The starting design was a 118-residue nanobody modelled against a transcription regulator from Haloarculaceae, lying on the target with all three CDRs and part of its framework. Every structure and every effect on binding described here came from computation, not experiment.

Target sequence: MSADVNFDDVSIVKSSKYREAVVRELAEGPATPSEIAEAVHEEIAHISRALNEMREDDLVELLVSEDRKKGRIYGLTDGGEKVQSYLSDR

Starting nanobody: QWQLVESGGGLVQAGGSLRLSCTASGFTDRIYYTGWYRQTAGNEREWVAFISDKGRITYADSVKGRFTISRDNAKNTVYLQMNSLKPEDTAVYYCATKLYGSSSKLSWGQGTPVTVSS

The predicted pose of the binder on its target:
């Protein structure tokens, strides 16, 4: 099974269809908010909010400097990958 | 220890093409993604393109339609084919790789300079 997964993090992701969609989509590789929104057929505002929430919980990370606003692209952290692995095994 | 080596940079006239290579040695099969970044003097590195281990590809808007990222797993090499080059593409190009499930930080190559003259 997924070793060392944080079950509070699993609960955070499972409590929102948007956070579930984000973690599943980023498991395929880094993506921008608009690419995620297009792939999962959701409004970018919902996806952007989910990304911000998950970044606060250290489940996703910006792959550029936080001080730069251009070209934001996100990926999974180690914690996010463990949550995705746990959820995909079920 | 594993390492990344970039190559293929050089001087080219505007409208020309270059192919950059990023070759990994010592890698296992646990790569999450490999990305290309570029940097001009006095600026932070900016991302250019990413390719994941599952084949997801993403490009920065400034290079879409001109640059193509690809991977040859047999050679442990990621390529960036750069066509229709413009002077604003002049930069040092770096590749970087992130591994799955490790605490490892993003690993960087040494950089390969590209100069596009008008």
């Amino acid at each position: 099974m997924s070793a060392d997964v944080n079950f509070d993090d699993v609960s955070i992701v499972k409590s929102s269809k948007y956070r579930e969609a984000v973690v599943r989509e980023l498991a395929e590789g880094p993506a921008t908010p608009s690419e995620i929104a297009e792939a999962v057929h959701e409004e970018i505002a919902h996806i952007s909010r989910a990304l911000n929430e998950m970044r606060e919980d250290d489940l996703v990370e910006l792959l550029v400097s936080e001080d730069r606003k251009k070209g934001r692209i996100y990926g999974l952290t180690d914690g996010g990958e463990k949550v995705q692995s746990y959820l995909s095994d079920r | 220890q594993w390492q990344l080596v970039e190559s293929g940079g050089g001087l080219v006239q505007a409208g020309g093409s270059l192919r950059l290579s990023c070759t990994a040695s010592g890698f296992t099969d646990r790569i999450y993604y490999t990305g290309w970044y570029r940097q001009t003097a006095g600026n932070e590195r900016e991302w250019v393109a990413f390719i994941s281990d599952k084949g997801r590809i993403t490009y920065a808007d400034s290079v879409k339609g001109r640059f193509t990222i690809s991977r040859d797993n047999a050679k442990n090499t990621v390529y960036l084919q750069m066509n229709s080059l413009k002077p604003e593409d002049t930069a040092v190009y770096y590749c970087a790789t992130k591994l799955y499930g490790s605490s490892s930080k993003l690993s960087w190559g040494q950089g390969t300079p590209v100069t596009v003259s008008s």

Numbering is sequential along each chain, with no antibody scheme. The binder's Tyr33, Trp47 and Phe50 covered a nonpolar patch formed by target Pro30, Leu63, Val64 and Ile73, while its Tyr32 and Tyr37 hydrogen-bonded to the target's backbone. In CDR2, Ser52, Lys54, Arg56 and Thr58 followed the target from Glu25 to Pro30, where a helix gives way to a loop. In CDR3, Lys98 and Tyr100 met target Glu61 and Glu81. Each trial was compared with the parent sequence, meaning the best design up to that point.

## Trial 1: positions 32, 33, 58 and 103

With Tyr32→Ile, Tyr33→Trp, Thr58→Leu and Ser103→Gly, the nanobody was predicted to bind worse. Trp33 still covered target Pro30 and Leu63, but Ile32 and Leu58 lacked the hydroxyls that had bonded to the target backbone at Leu26, Leu76 and Pro30. New hydrogen bonds from binder Gly103 and Ser104 to target Asp78 and Glu61 apparently did not compensate.

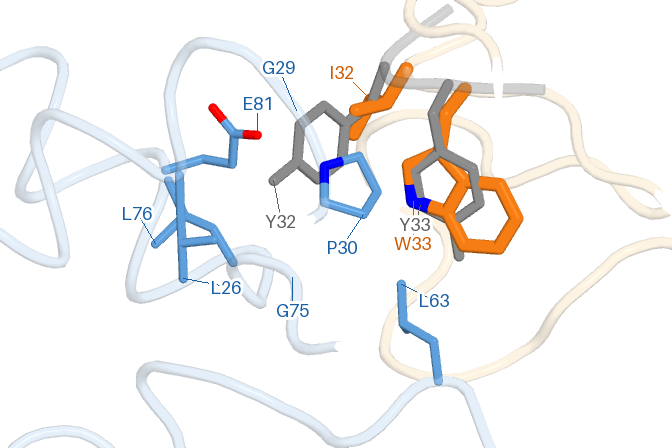
Tyr32→Ile and Tyr33→Trp near target Leu26, Pro30, Leu63 and Leu76, with old side chains gray, new ones orange and target residues blue. Each close-up shows one of several predicted models, with close polar atoms joined by dashes; the discussion ignores those that don't recur across predictions.

## Trial 2: position 33

The computed expectation was that Tyr33→Arg greatly weakened binding. The tyrosine had rested on target Pro30 and Leu63, whereas the variant could not be placed reliably. A charged, flexible side chain was probably a poor replacement for a ring on this nonpolar surface.

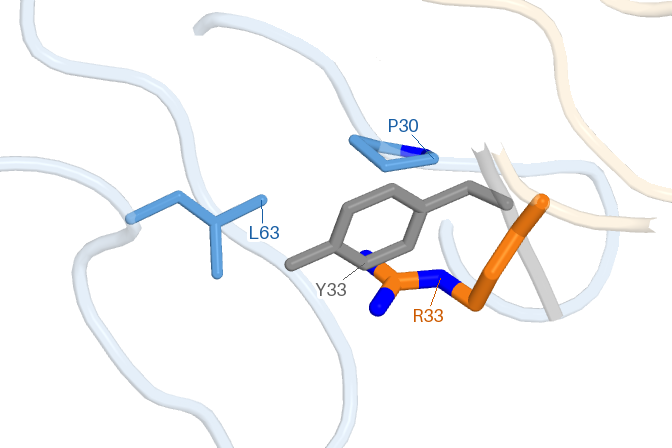
Tyr33→Arg laid onto the parent's pose, beside target Pro30 and Leu63.

## Trial 3: position 58

When evaluated, Thr58→Ala hurt predicted binding. Threonine had bonded to the backbone of target Pro30 and lain against Glu35 and Ile73. Alanine, smaller and without a hydroxyl, only grazed Ile73, and binder Phe50 also lost contact with target Leu63.

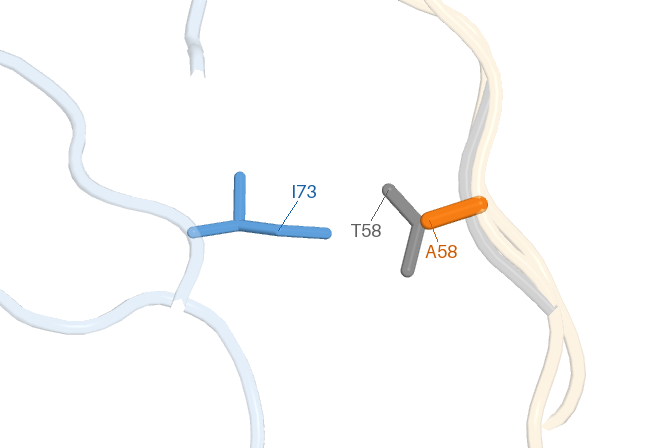
Thr58→Ala near target Ile73, with the parent laid onto the new pose.

## Trial 4: positions 56, 58, 98 and 102

In the model, Arg56→Ser, Thr58→Phe, Lys98→His and Ser102→His appeared to leave binding about the same, so the parent sequence stayed. The salt bridges to target Glu25 and Glu61 disappeared and the pose shifted. Phe58 lay against target Pro30, Glu35 and Ile73, while binder Arg30 and Gly101 found hydrogen bonds to target Ala27 and Glu81, which may have offset the losses.

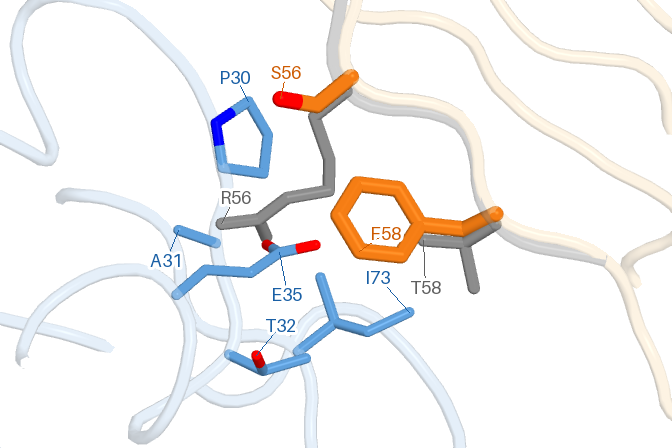
Thr58→Phe and Arg56→Ser near target Pro30, Glu35 and Ile73, with the parent laid onto the new pose.

## Trial 5: position 50

Phe50→Trp was roughly neutral for predicted binding and was not kept. The larger ring retained target Pro30, Leu63 and Ile73 and also reached Val64. However, binder Thr58 lost its hold on target Pro30 and Ile73, so gain and loss plausibly cancelled.

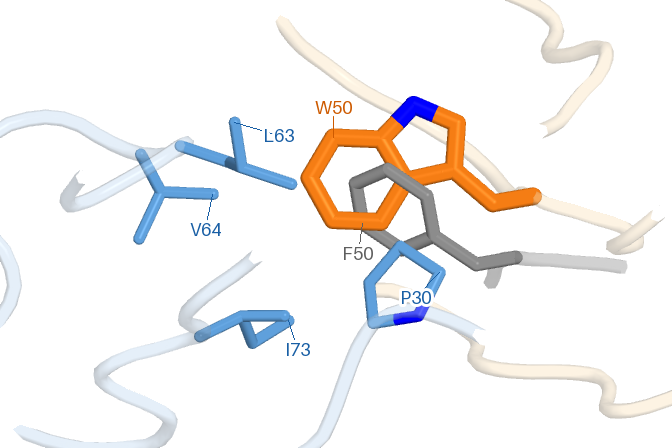
Phe50→Trp among target Pro30, Leu63, Val64 and Ile73.

## Trial 6: position 54

With Lys54→Thr, the nanobody was expected to bind worse. Lysine had leaned on target Glu28, and threonine hydrogen-bonded to both its side chain and its backbone. Those added bonds were not enough. Removing a positive charge beside a glutamate may have cost more, as may the lost contact between binder Thr58 and target Ile73.

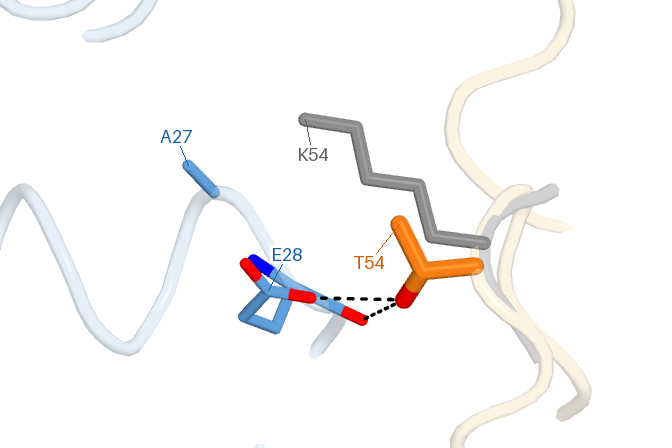
Lys54→Thr beside target Ala27 and Glu28.

## Trial 7: positions 32, 58, 98 and 103

The prediction was that Tyr32→Leu, Thr58→Gln, Lys98→Gly and Ser103→Arg sharply weakened binding. No dependable complex emerged. The replaced residues had supplied bonds to the target backbone at Leu26, Leu76 and Pro30 and the salt bridge to Glu61, so several anchors were probably disturbed together.

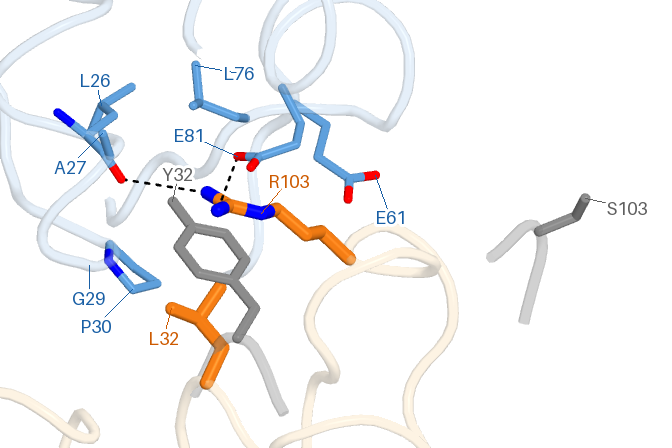
Tyr32→Leu and Ser103→Arg with target Leu26, Pro30, Glu61, Leu76 and Glu81.

## Trial 8: positions 52, 56, 58 and 101

Evaluated together, Ser52→His, Arg56→Lys, Thr58→Ile and Gly101→His badly hurt modelled binding. The original CDR2 residues had each bonded to the target backbone between Glu25 and Pro30. Bulkier histidine and nonpolar isoleucine might have disrupted that network, but the variant's placement was too uncertain to tell.

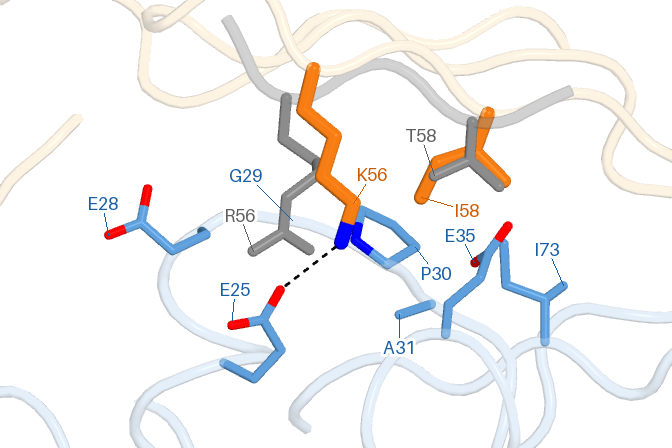
Arg56→Lys and Thr58→Ile near target Glu25, Glu28, Pro30, Glu35 and Ile73.

## Trial 9: position 50

In the model, Phe50→Val appeared to make the nanobody a better binder, and it entered the parent sequence. Valine touched target Pro30, Leu63 and Ile73 just as phenylalanine had, while binder Thr58 gained a hydrogen bond to target Glu35. The smaller hydrophobic side chain may have let its neighbor settle more comfortably.

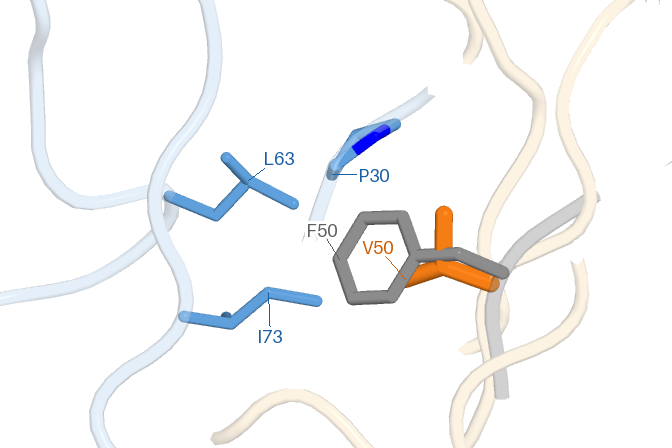
Phe50→Val against target Pro30, Leu63 and Ile73.

## Trial 10: positions 33, 50, 98 and 100

Tyr33→Gly, Val50→Met, Lys98→His and Tyr100→Gln were together strongly unfavorable for predicted binding. Glycine gave up the ring's contact with target Pro30 and Leu63, and Met50 no longer reached Leu63. His98 touched that leucine, but the salt bridge to target Glu61 was gone. Binder Trp47 also lost its bond to target Gly71, suggesting damage spread across the interface.

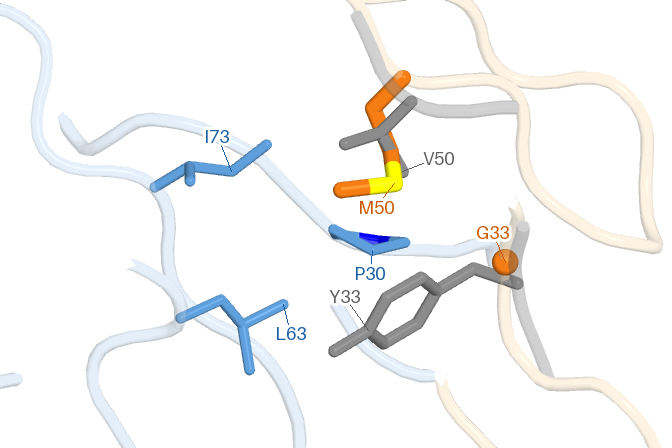
Val50→Met and Tyr33→Gly beside target Pro30, Leu63 and Ile73.

## Trial 11: positions 32, 50, 58 and 100

With Tyr32→Phe, Val50→Thr, Thr58→Val and Tyr100→Phe, the nanobody was predicted to bind worse. Shapes changed little, but polarity changed. Without hydroxyls, Phe32 lost the bonds to target Leu26 and Leu76, and Val58 those to Pro30 and Glu35. The more polar Thr50 kept only target Pro30, while Phe100 still met Glu81. No single substitution could be blamed.

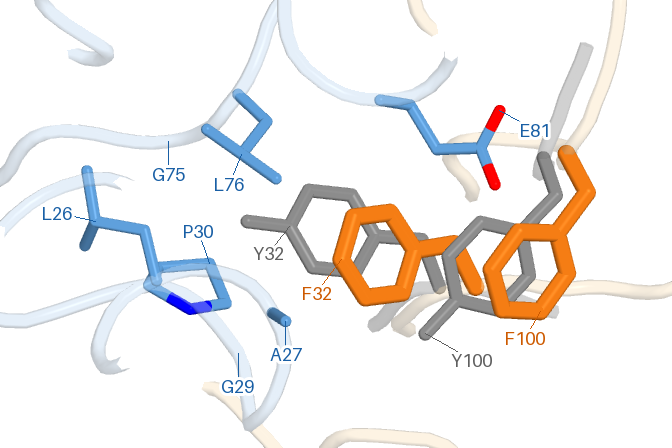
Tyr32→Phe and Tyr100→Phe near target Leu26, Ala27, Gly29, Leu76 and Glu81.

## Trial 12: positions 30, 32, 50 and 56

The computed expectation was that Arg30→Asn, Tyr32→Lys, Val50→Phe and Arg56→Lys strengthened binding, and this variant became the parent sequence. Lys32 kept a bond to the backbone of target Leu76 and added a salt bridge to Glu81. Phe50 covered the same patch as valine, and binder position 30 made no lasting contact before or after. Lys56 stayed against target Glu28 and Gly29 but gave up arginine's backbone bonds and its salt bridge to Glu25.

In the framework, Tyr37 regained its bond to target Leu63 and Glu44 met Ser65, although binder Lys54 and Thr58 lost some interactions. The new charge pair at Lys32 was a plausible source of the gain, but it was never tested alone.

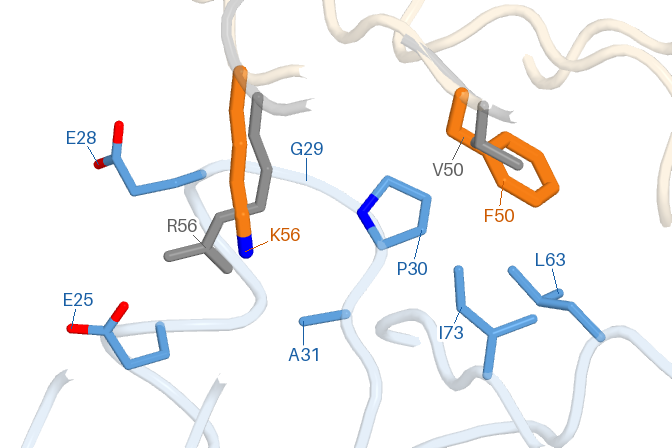
Arg56→Lys and Val50→Phe near target Glu25, Glu28, Pro30, Leu63 and Ile73.

## Trial 13: position 52

On evaluation, Ser52→Asp severely hurt predicted binding. Serine had hydrogen-bonded to the backbone of target Glu28, and the variant had no trustworthy pose. Aspartate normally cannot donate a hydrogen bond from its side chain, and its charge was probably unwelcome beside the glutamate.

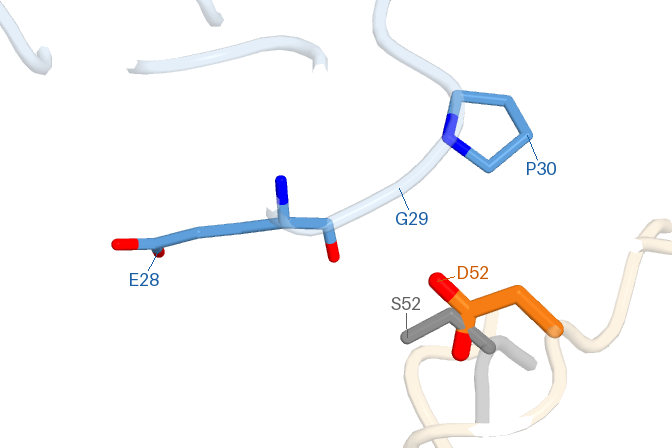
Ser52→Asp beside target Glu28, Gly29 and Pro30.

## Trial 14: positions 33, 54, 56 and 102

In the model, Tyr33→Phe, Lys54→His, Lys56→Val and Ser102→Lys appeared to leave a far poorer binder. Both original lysines had rested on target Glu28, so losing their charge was a reasonable suspect. With no reliable structure, a role for the missing Tyr33 hydroxyl or the added Lys102 could not be excluded.

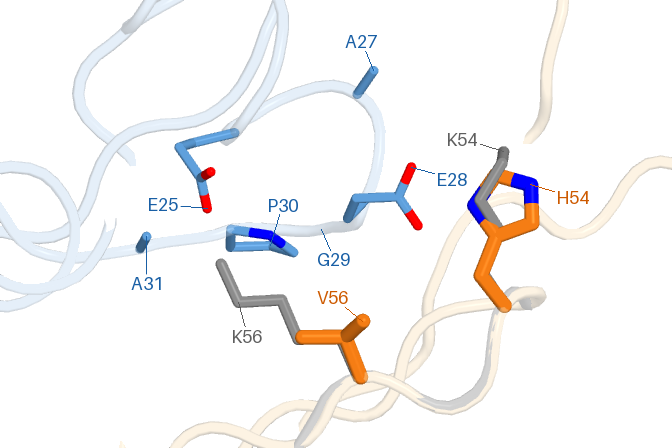
Lys56→Val and Lys54→His near target Glu25, Glu28, Gly29 and Pro30.

## Trial 15: positions 54, 56, 100 and 102

Lys54→Asn, Lys56→Asn, Tyr100→His and Ser102→Val were unfavorable for computed binding. Both asparagines hydrogen-bonded to target Glu28, but His100 only brushed target Glu81, and binder Thr58 traded its bond to target Pro30 for one to Glu35. As in trial 6, neutral hydrogen bonds seemed an inadequate substitute for positive charge.

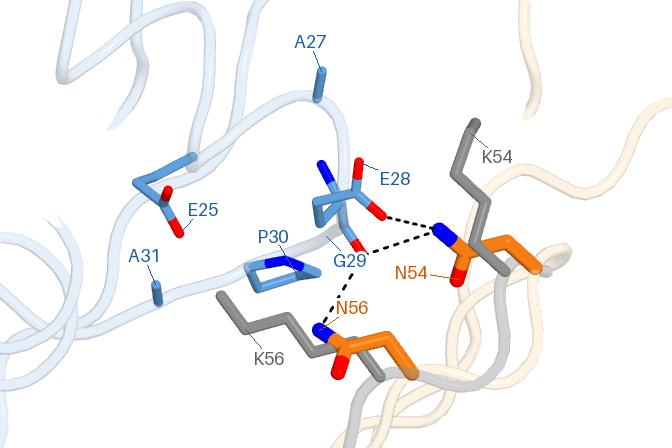
Lys56→Asn and Lys54→Asn near target Ala27, Glu28, Gly29 and Pro30.

## Trial 16: positions 52, 56, 101 and 105

With Ser52→Asn, Lys56→Thr, Gly101→Ile and Lys105→Arg, the nanobody was expected to bind far worse. Its position on the target was unresolved. Binder Gly101 and Lys105 had made little or no contact, which pointed tentatively to the CDR2 substitutions beside target Glu28, though replacing a glycine can also reshape a loop.

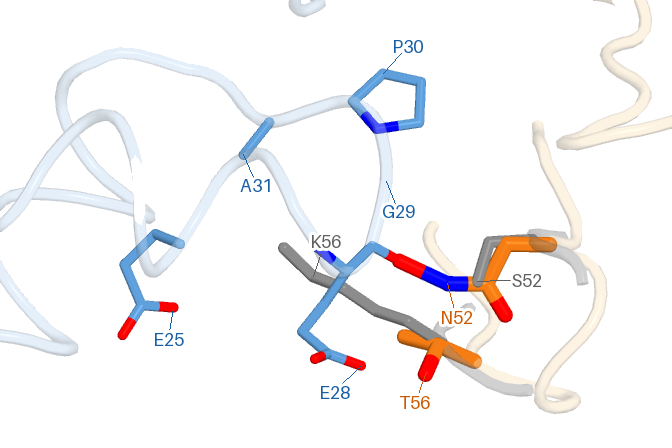
Lys56→Thr and Ser52→Asn near target Glu25, Glu28, Gly29 and Pro30.

## Trial 17: positions 33, 50, 52 and 100

The prediction was that Tyr33→Arg, Phe50→Tyr, Ser52→Gly and Tyr100→Met greatly weakened binding. No convincing arrangement was found. Arg33 had been enough to cause this in an earlier parent sequence, and Gly52 also removed the hydroxyl beside target Glu28, so little could be learned about the other substitutions.

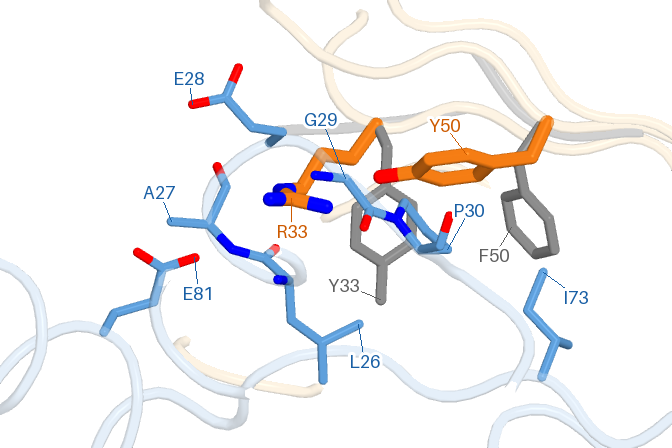
Tyr33→Arg and Phe50→Tyr laid onto the parent's pose, near target Glu28, Pro30 and Ile73.

## The resulting design and what the target favors

The best design came from trial 12 and was predicted to bind far better than the start, with a confidently modelled interface. It carried Arg30→Asn, Tyr32→Lys and Arg56→Lys, position 50 having returned to phenylalanine.

Final nanobody: QWQLVESGGGLVQAGGSLRLSCTASGFTDNIKYTGWYRQTAGNEREWVAFISDKGKITYADSVKGRFTISRDNAKNTVYLQMNSLKPEDTAVYYCATKLYGSSSKLSWGQGTPVTVSS

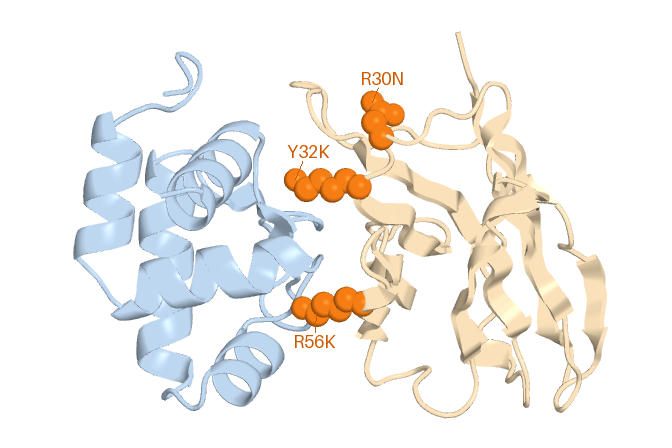
The final complex, with the target pale blue, the binder pale orange and side chains that differ from the start as orange spheres.

The predictions favored a hydrophobic center, with binder Tyr33, Trp47 and residue 50 covering target Pro30, Leu63, Val64 and Ile73. Position 50 accepted several sizes: valine beat phenylalanine in a direct comparison, and tryptophan roughly matched phenylalanine. Around that center, they favored side chains able to bond to the target's backbone, namely Ser52, Thr58, and lysine or tyrosine at 32. Framework Tyr37 and Trp47 made such bonds too, but were never varied.

At the acidic rim, the predictions favored positive charge, with binder Lys32 by target Glu81, Lys54 and Lys56 by Glu28, and Lys98 by Glu61, although only Lys54 was tested alone. They argued most directly against arginine at binder position 33, aspartate at 52, threonine at 54 and alanine at 58. Every variant that replaced Ser52 or put a purely nonpolar residue at 32 also fared worse, mostly alongside other substitutions, so the safer choices were a small hydroxyl at 52 and a hydrogen-bond donor at 32.